User: Which surface of the target does this minibinder cover? The target is the thioredoxin domain of peroxiredoxin bcp1 from Schizosaccharomyces pombe.

Target sequence: IQVGDVIPDITLPDEDGTSIRLRDITANKGLVIFAYPKASTPGCTKQGCGFRDNYPKIQASDYEVLGLSFDTSKAQKAFKDKQNFPYHLLSDPKGELIKKLGAEKPGGGKLFRSHWIFEKGTG

Starting binder, 67 residues: GEFIFPVYNAESLEAYRTPNGHLKIILRDKKGEIENIITFPKTIEAESISIEREGDYQYAIVRYRRQ

Predicted structure:
């Protein structure tokens, strides 16, 4: 498995349950994915708010941002709404994408806080 | 170019290129435990990497060029 080489062809629900296919995004834009251990916790909130505050710059560089964690869509929605995140949060309870990107800690069920950058056209 | 990554509880950083060519940055806490991992496409070369603090927020600032 080559982390960061080509984005996996994976589709996951966002905070509203809407299916997001990663390669549809990277066909047109670069993509930053950031993963966090658990929605609505202090460290994860600081991370997400930092992306929120810098989102205009990221978009100006022709990149999109997606959050990622084991949380349900419902938990992601609560997190996004409370913090006013302008980007979507992917729900990955089974760790399909988290495992493919190599963020899962030994023993499973937990992840390293991580960021990945994918260039436009890598899908 | 420049990437700005919000990070958490980072006290030190280490950067290296993986065997398959990806730039990777490992950020560690006071105890040396991994707190953040940043992985880049093969086409990215870092010119500088720094950790900056602004109040209660931390950022990894990566200035780069594309190959």
């Amino acid at each position: 498995i080559q982390v960061g080489d080509v984005i996996p062809d994976i589709t996951l629900p966002d905070e509203d349950g809407t299916s997001i296919r990663l390669r549809d995004i990277t066909a047109n834009k670069g993509l930053v994915i950031f993963a966090y251990p658990k929605a609505s916790t202090p460290g994860c909130t600081k991370q997400g708010c930092g992306f929120r505050d810098n989102y205009p710059k990221i978009q100006a560089s022709d990149y999109e941002v997606l959050g990622l964690s084991f949380d349900t869509s419902k938990a992601q929605k609560a997190f996004k709404d409370k913090q006013n995140f302008p980007y979507h949060l992917l729900s990955d309870p089974k760790g399909e994408l988290i495992k493919k990107l190599g963020a899962e800690k030994p023993g499973g069920g937990k992840l390293f806080r991580s960021h990945w950058i994918f260039e436009k056209g890598t899908g | 170019g420049e990437f700005i990554f919000p990070v958490y509880n980072a006290e030190s950083l280490e950067a290296y290129r993986t065997p398959n060519g990806h730039l990777k940055i490992i950020l560690r806490d006071k105890k040396g435990e991994i707190e953040n991992i940043i992985t880049f496409p093969k086409t990215i070369e870092a010119e500088s990497i720094s950790i900056e603090r602004e109040g209660d927020y931390q950022y990894a600032i990566v200035r780069y060029r594309r190959q």

Reply: It covers an exposed strand and the helix beside it. The binder's fourth strand pairs, backbone to backbone, with target Arg113, His115 and Ile117, while its first and sixth strands reach the helix around target Gly50. All structures and outcomes here are computed, so experiments might show something different.

User: What does Phe5Ile do in the binder's first strand?

Reply: Predicted binding is essentially unchanged. Binder Phe5 rests against target His115 and Ile117, whereas the smaller isoleucine reaches only His115, and binder Phe3 loses target Tyr63. A smaller hydrophobic side chain seems adequate here. The starting design remains the parent sequence, meaning the best so far, from which each mutant is made.

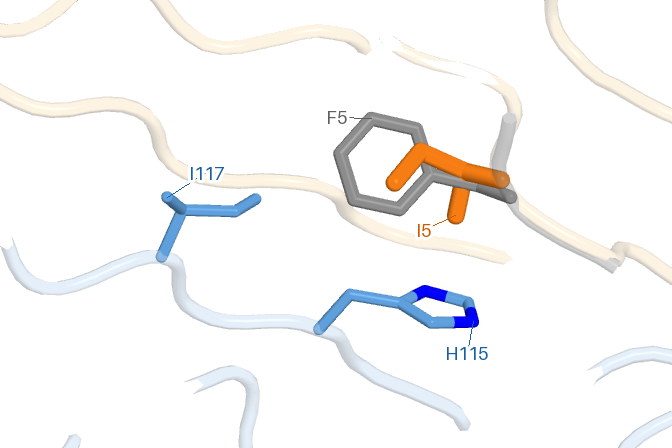
Phe5Ile is shown with target His115 and Ile117, with the old side chain gray, the new one orange and target residues blue. Here and below, any dashes link polar atoms that lie close in one sampled model; the text goes by what most predictions agree on, which may be fewer bonds.

User: What about Glu35Ser, in the fourth strand?

Reply: There is no appreciable predicted gain or loss, and the parent sequence stays. Glutamate and serine both merely graze target Arg113, which suggests that the negative charge contributes little.

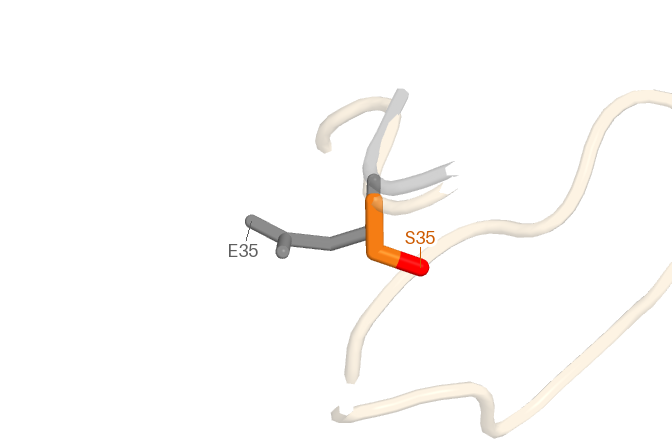
Glu35Ser is shown with no target residue near enough to draw.

User: How do Phe3Leu, Pro6Leu and Val7Thr fare together?

Reply: They are predicted to weaken binding greatly. Binder Pro6 nestles against target Gln47, Gly50 and Phe51, and its backbone hydrogen-bonds to target His115. Leucine there picks up target Lys46 but gives up Phe51 and that bond. Binder Leu3 keeps target Ile117 but loses Tyr63, and binder Thr7 lacks valine's faint contact with target His115. Losing the compact proline is a plausible cause, though this mutant cannot separate the edits.

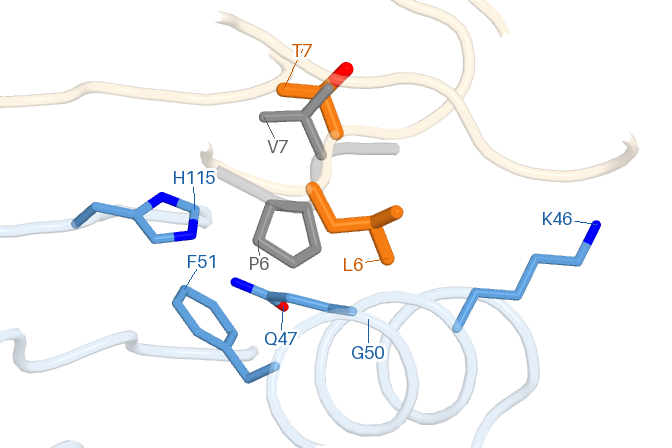
Pro6Leu and Val7Thr are shown with target Lys46, Gln47, Gly50, Phe51 and His115.

User: And Tyr8His, in the loop after the first strand?

Reply: This leaves predicted binding about the same, and the edit is not kept. Histidine preserves the tyrosine's contacts with target Gly43 and Arg113 while losing Lys46, so a smaller ring apparently suffices.

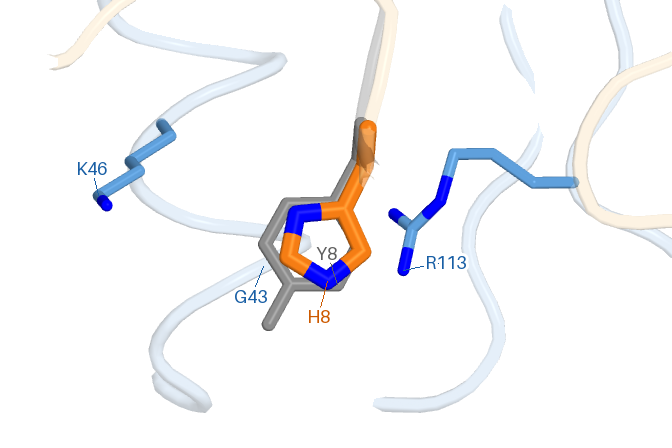
Tyr8His is shown with target Gly43, Lys46 and Arg113.

User: What does Tyr8Trp do at that position?

Reply: It brings a predicted loss. Tryptophan retains target Gly43 and Lys46 but loses Arg113. New contacts elsewhere, including a salt bridge from binder Glu35 to target Arg113, do not compensate. Taken with histidine, this suggests that reaching Arg113 from this loop matters more than reaching Lys46.

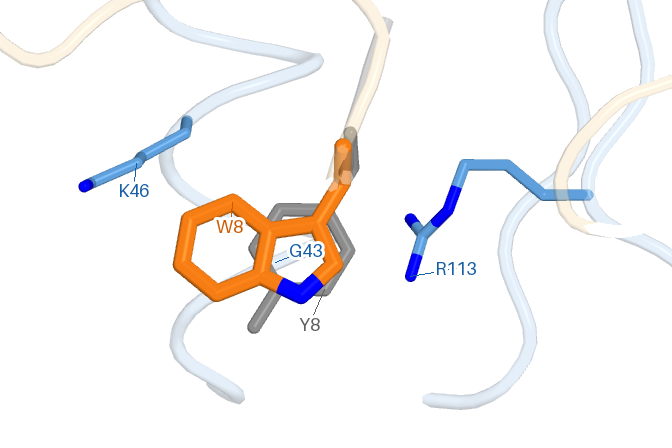
Tyr8Trp appears beside target Gly43, Lys46 and Arg113.

User: What happens with Asn36Glu, in the fourth strand?

Reply: Predicted binding is sharply reduced. Binder Asn36 only brushes target Arg113 and His115, while glutamate lies against both and hydrogen-bonds to target Gln47 and His115. These added contacts do not explain the loss. One possibility is that a longer, charged side chain is costly to draw out of water into this space.

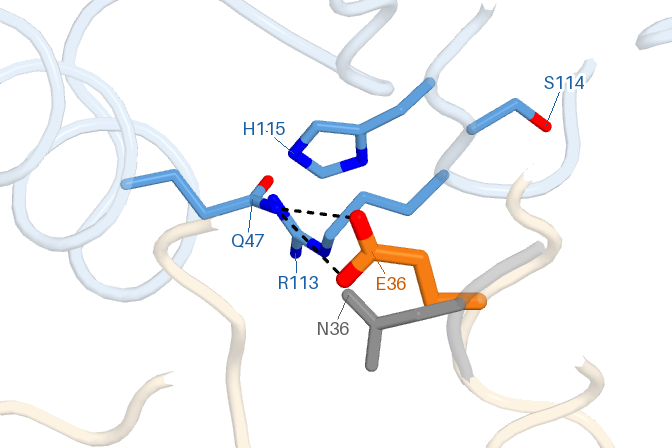
Asn36Glu is shown with target Gln47, Arg113, Ser114 and His115.

User: How about Phe3Tyr with Glu35Leu and Arg66Trp?

Reply: The combination is predicted to destabilize the complex severely. The mutant cannot be placed reliably on the target, so its contacts are unknown. In the parent sequence, binder Phe3 touches target Tyr63 and Ile117, and binder Arg66 hydrogen-bonds to Tyr63 and forms a salt bridge with target Glu119. Tryptophan cannot supply that charge pair, but no single edit can be blamed.

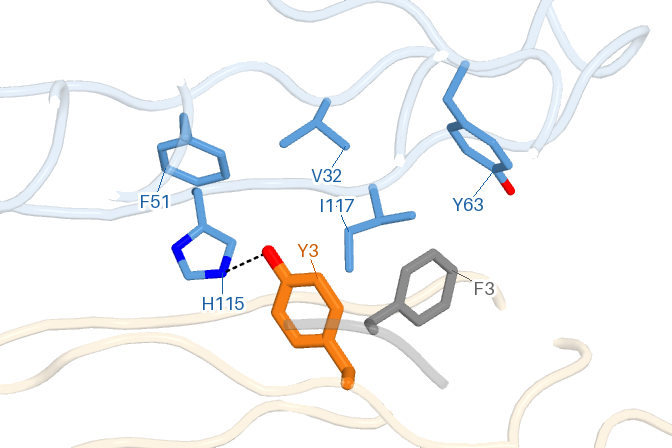
Phe3Tyr is shown with target Val32, Phe51, Tyr63, His115 and Ile117.

User: What does Pro41Leu do alone?

Reply: It gives a large predicted loss. Binder Pro41 sits in the loop just past the pairing strand, against target Ile117 and Glu119. With leucine, no dependable bound arrangement emerges. Proline's rigid ring may shape the strand's exit in a way that a larger, flexible side chain cannot.

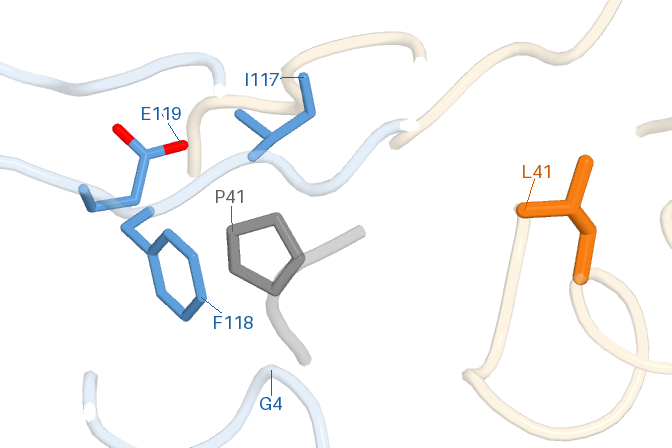
Pro41Leu is overlaid on the parent sequence's pose, with target Gly4, Ile117, Phe118 and Glu119.

User: And Pro6Phe, Ala46Val and Tyr57Lys?

Reply: This mutant is predicted to weaken binding. Binder Phe6 contacts target Lys46 and Gln47, but lacks proline's fit against Gly50 and Phe51 and its backbone bond to His115. Binder Lys57 trades the tyrosine's packing with target Lys46 and Cys49 for a salt bridge to target Asp53. Binder position 46 makes no lasting target contact either way. Binder Tyr8 also loses target Lys46 and Arg113, so poorer packing along the helix may outweigh the new charge pair.

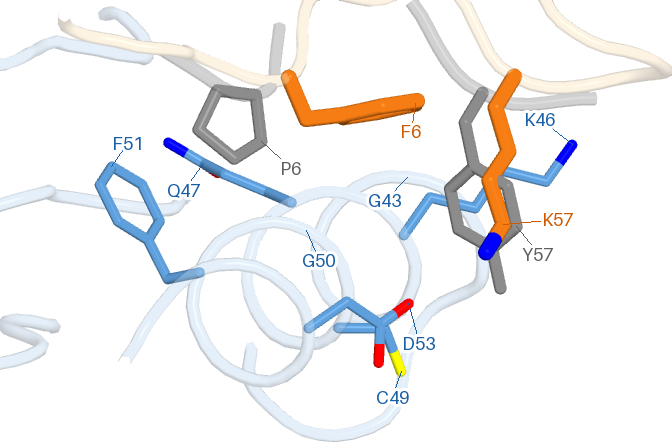
Pro6Phe and Tyr57Lys are shown with target residues including Lys46, Gln47, Cys49, Gly50, Phe51 and Asp53.

User: How does Asn36Gln fare?

Reply: Predicted binding is greatly reduced. Glutamine meets target Arg113 and hydrogen-bonds to His115, but binder Pro6 loses its own bond to His115, and binder Tyr8 loses Arg113. Since glutamine is neutral, charge alone cannot account for both results at position 36. The extra length it shares with glutamate is the likelier problem.

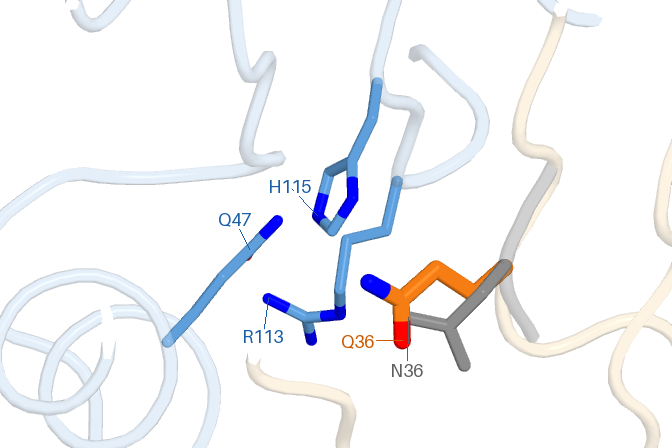
Asn36Gln appears with target Gln47, Arg113 and His115.

User: What comes of Ile4Pro, His22Met and Glu35Ser?

Reply: Together they are predicted to strengthen binding, and this mutant becomes the parent sequence. Binder Pro4 settles against target Asn54, which isoleucine only skimmed. In the third strand, binder Met22 gives up histidine's hydrogen bond to the backbone of target Val3 and lies along Val3, Gly4 and Asp5. Binder Phe3 shifts from target Ile117 to Val32 and Ile58, and the backbone of binder Pro6 gains a bond to target Gln47.

Proline may steady the first strand, while flexible methionine may mold to the target's loop. Glu35Ser was neutral alone, which points toward the other edits without distinguishing between them.

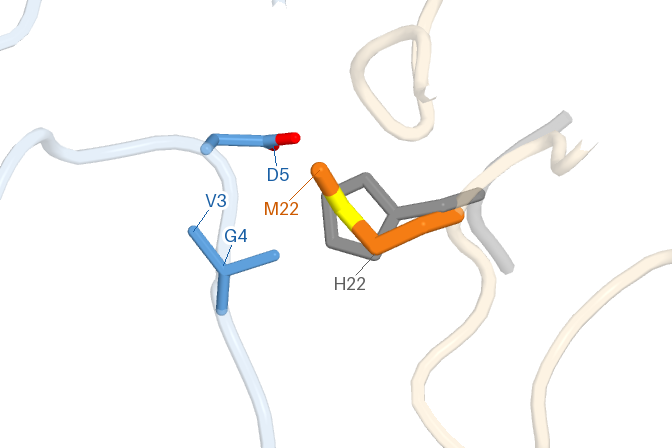
His22Met is shown with target Val3, Gly4 and Asp5.

User: From that parent sequence, what do Phe5Met, Pro41Ala and Arg66Ala do?

Reply: They cause a large predicted loss and are not kept. The mutant's placement is too uncertain to read contacts from. The edits remove the ring against target His115 and Ile117, the proline against target Asp5, Ile117 and Glu119, and the arginine that engages target Tyr63 and Glu119. The earlier single edits make binder position 41 more suspect than position 5, but the arginine may matter too.

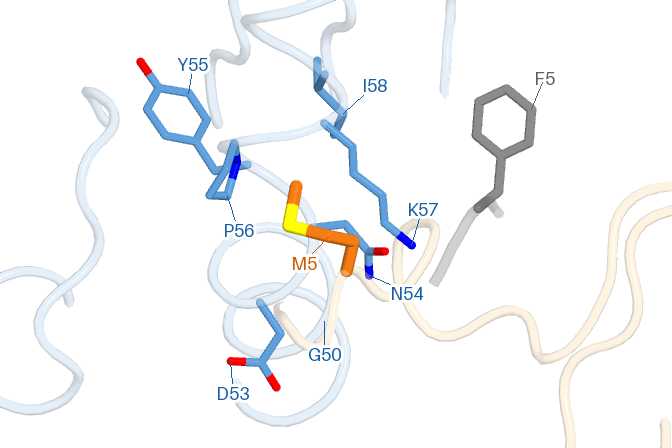
Phe5Met is overlaid on the parent sequence's pose, with target residues including Gly50, Asp53, Asn54, Lys57 and Ile58.

User: What about Thr39Ile, in the pairing strand?

Reply: Predicted binding is improved, and the edit joins the parent sequence. Both residues make backbone hydrogen bonds with target His115 and Ile117 and lean on target Trp116. Nearby, binder Ile37 gains contact with target Ser114. Isoleucine keeps threonine's strand-favoring branched shape while replacing its hydroxyl with hydrocarbon, which probably suits the tryptophan ring better.

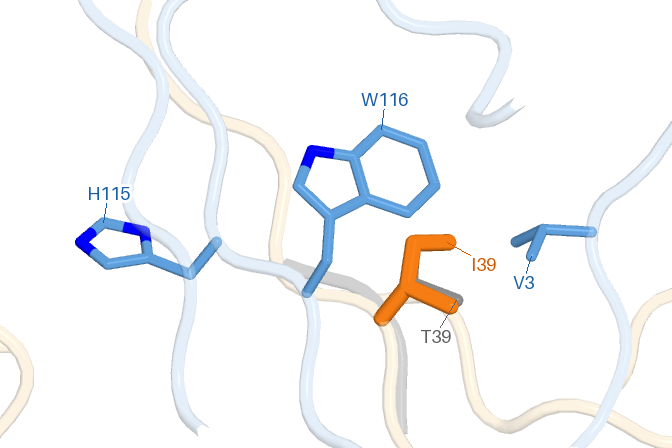
Thr39Ile is shown with target Val3, His115 and Trp116.

User: How do Ile37Tyr, Ile39His and Tyr59Asp compare with that?

Reply: They are predicted to destabilize the complex greatly. Strand pairing survives, binder Tyr37 still meets target Phe112 and Ser114, and binder His39 adds hydrogen bonds to target Trp116 and the His115 backbone. However, binder Tyr59 covered target Gly50 and hydrogen-bonded to Asn54, whereas aspartate scarcely reaches Asn54. Binder Pro41 also loses target Glu119. Uncovering the helix or making the strand more polar could each contribute.

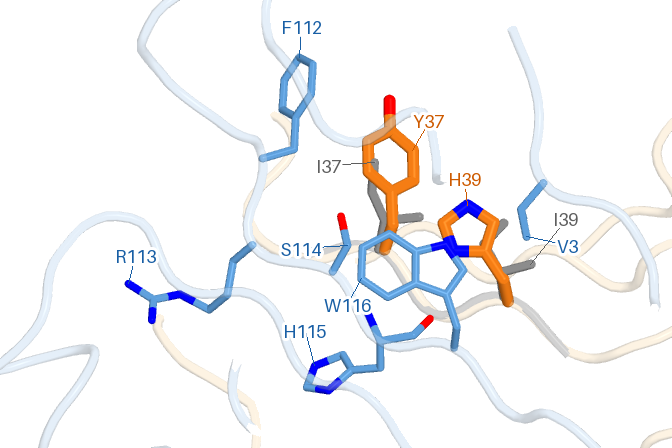
Ile37Tyr and Ile39His are shown with target Val3 and Phe112 through Trp116.

User: What happens with Val7Ser, Met22Thr and Lys42His?

Reply: The result is a large predicted loss. Binder Thr22 keeps target Gly4 but loses Asp5, and binder Ser7 lacks valine's light contact with target Gln47 and His115. Binder His42 retains lysine's contacts with target Asp5 and adds a hydrogen bond to it. Meanwhile, binder Pro6 loses its bond to target Gln47, and binder Tyr8 loses target Arg113. The segment around position 7 may loosen, though the edits' effects cannot be separated.

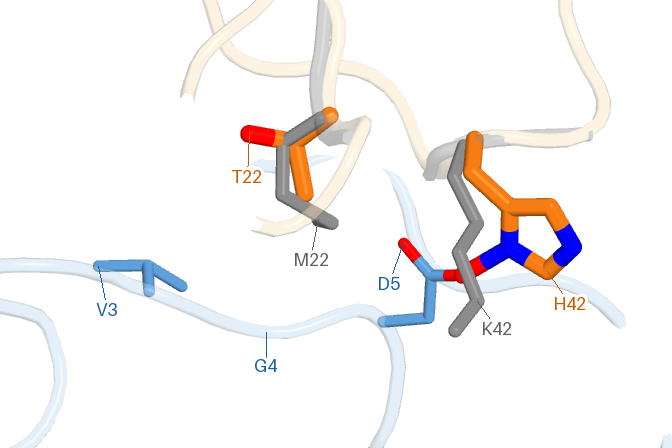
Met22Thr and Lys42His appear with target Val3, Gly4 and Asp5.

User: And Pro6Leu on its own?

Reply: It is predicted to weaken binding greatly. Leucine touches target Lys46 and Gln47, but loses Gly50, Phe51 and the backbone bonds to Gln47 and His115. Farther away, binder Glu2 loses its salt bridge to target Lys57, binder Pro4 leaves target Asn54, and binder Lys42 loses its backbone bond to target Asp5. This isolated edit suggests that proline's close fit against the helix helps seat the whole binder.

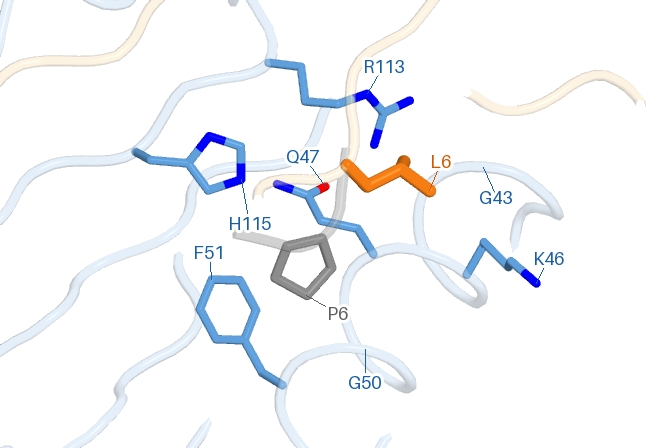
Pro6Leu is shown with target Gly43, Lys46, Gln47, Gly50, Phe51, Arg113 and His115.

User: Which design is best overall?

Reply: It is the one carrying Ile4Pro, His22Met, Glu35Ser and Thr39Ile. Its predicted binding is much improved over the start, and its interface is modelled with confidence.

Final binder: GEFPFPVYNAESLEAYRTPNGMLKIILRDKKGEISNIIIFPKTIEAESISIEREGDYQYAIVRYRRQ

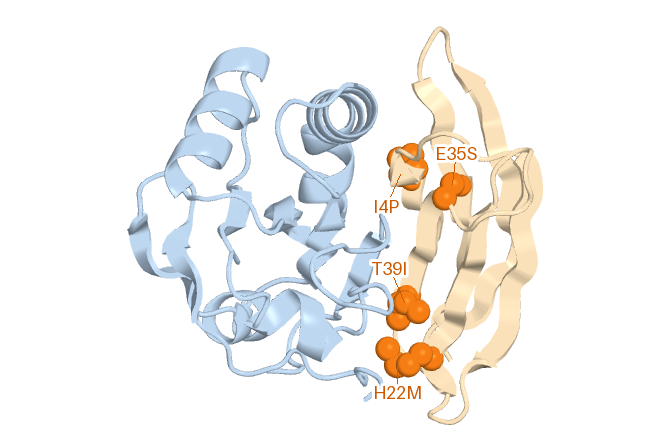
The whole final complex shows the target in pale blue and the binder in pale orange, with side chains that differ from the start as orange spheres.

User: What does this target want from a binder?

Reply: The predictions favor a strand that pairs with target Arg113, His115 and Ile117 and carries branched hydrophobic side chains, with binder Ile37 against target Phe112 and binder Ile39 against target Trp116. They also favor compact prolines at binder position 6, against the helix, and position 41, at the strand's exit. Binder position 8 suits tyrosine or histidine reaching target Arg113, while position 5 accepts phenylalanine or isoleucine, and position 35 glutamate or serine.

Support is less direct for binder Pro4 and Met22, for aromatic rings at 3, 57 and 59, and for Arg66 opposite target Glu119, because those positions change only in combinations.

The predictions disfavor replacing binder Pro6 or Pro41, lengthening Asn36, or putting tryptophan at position 8. Extra hydrogen bonds alone are a poor guide, since several mutants gain them while predicted binding falls.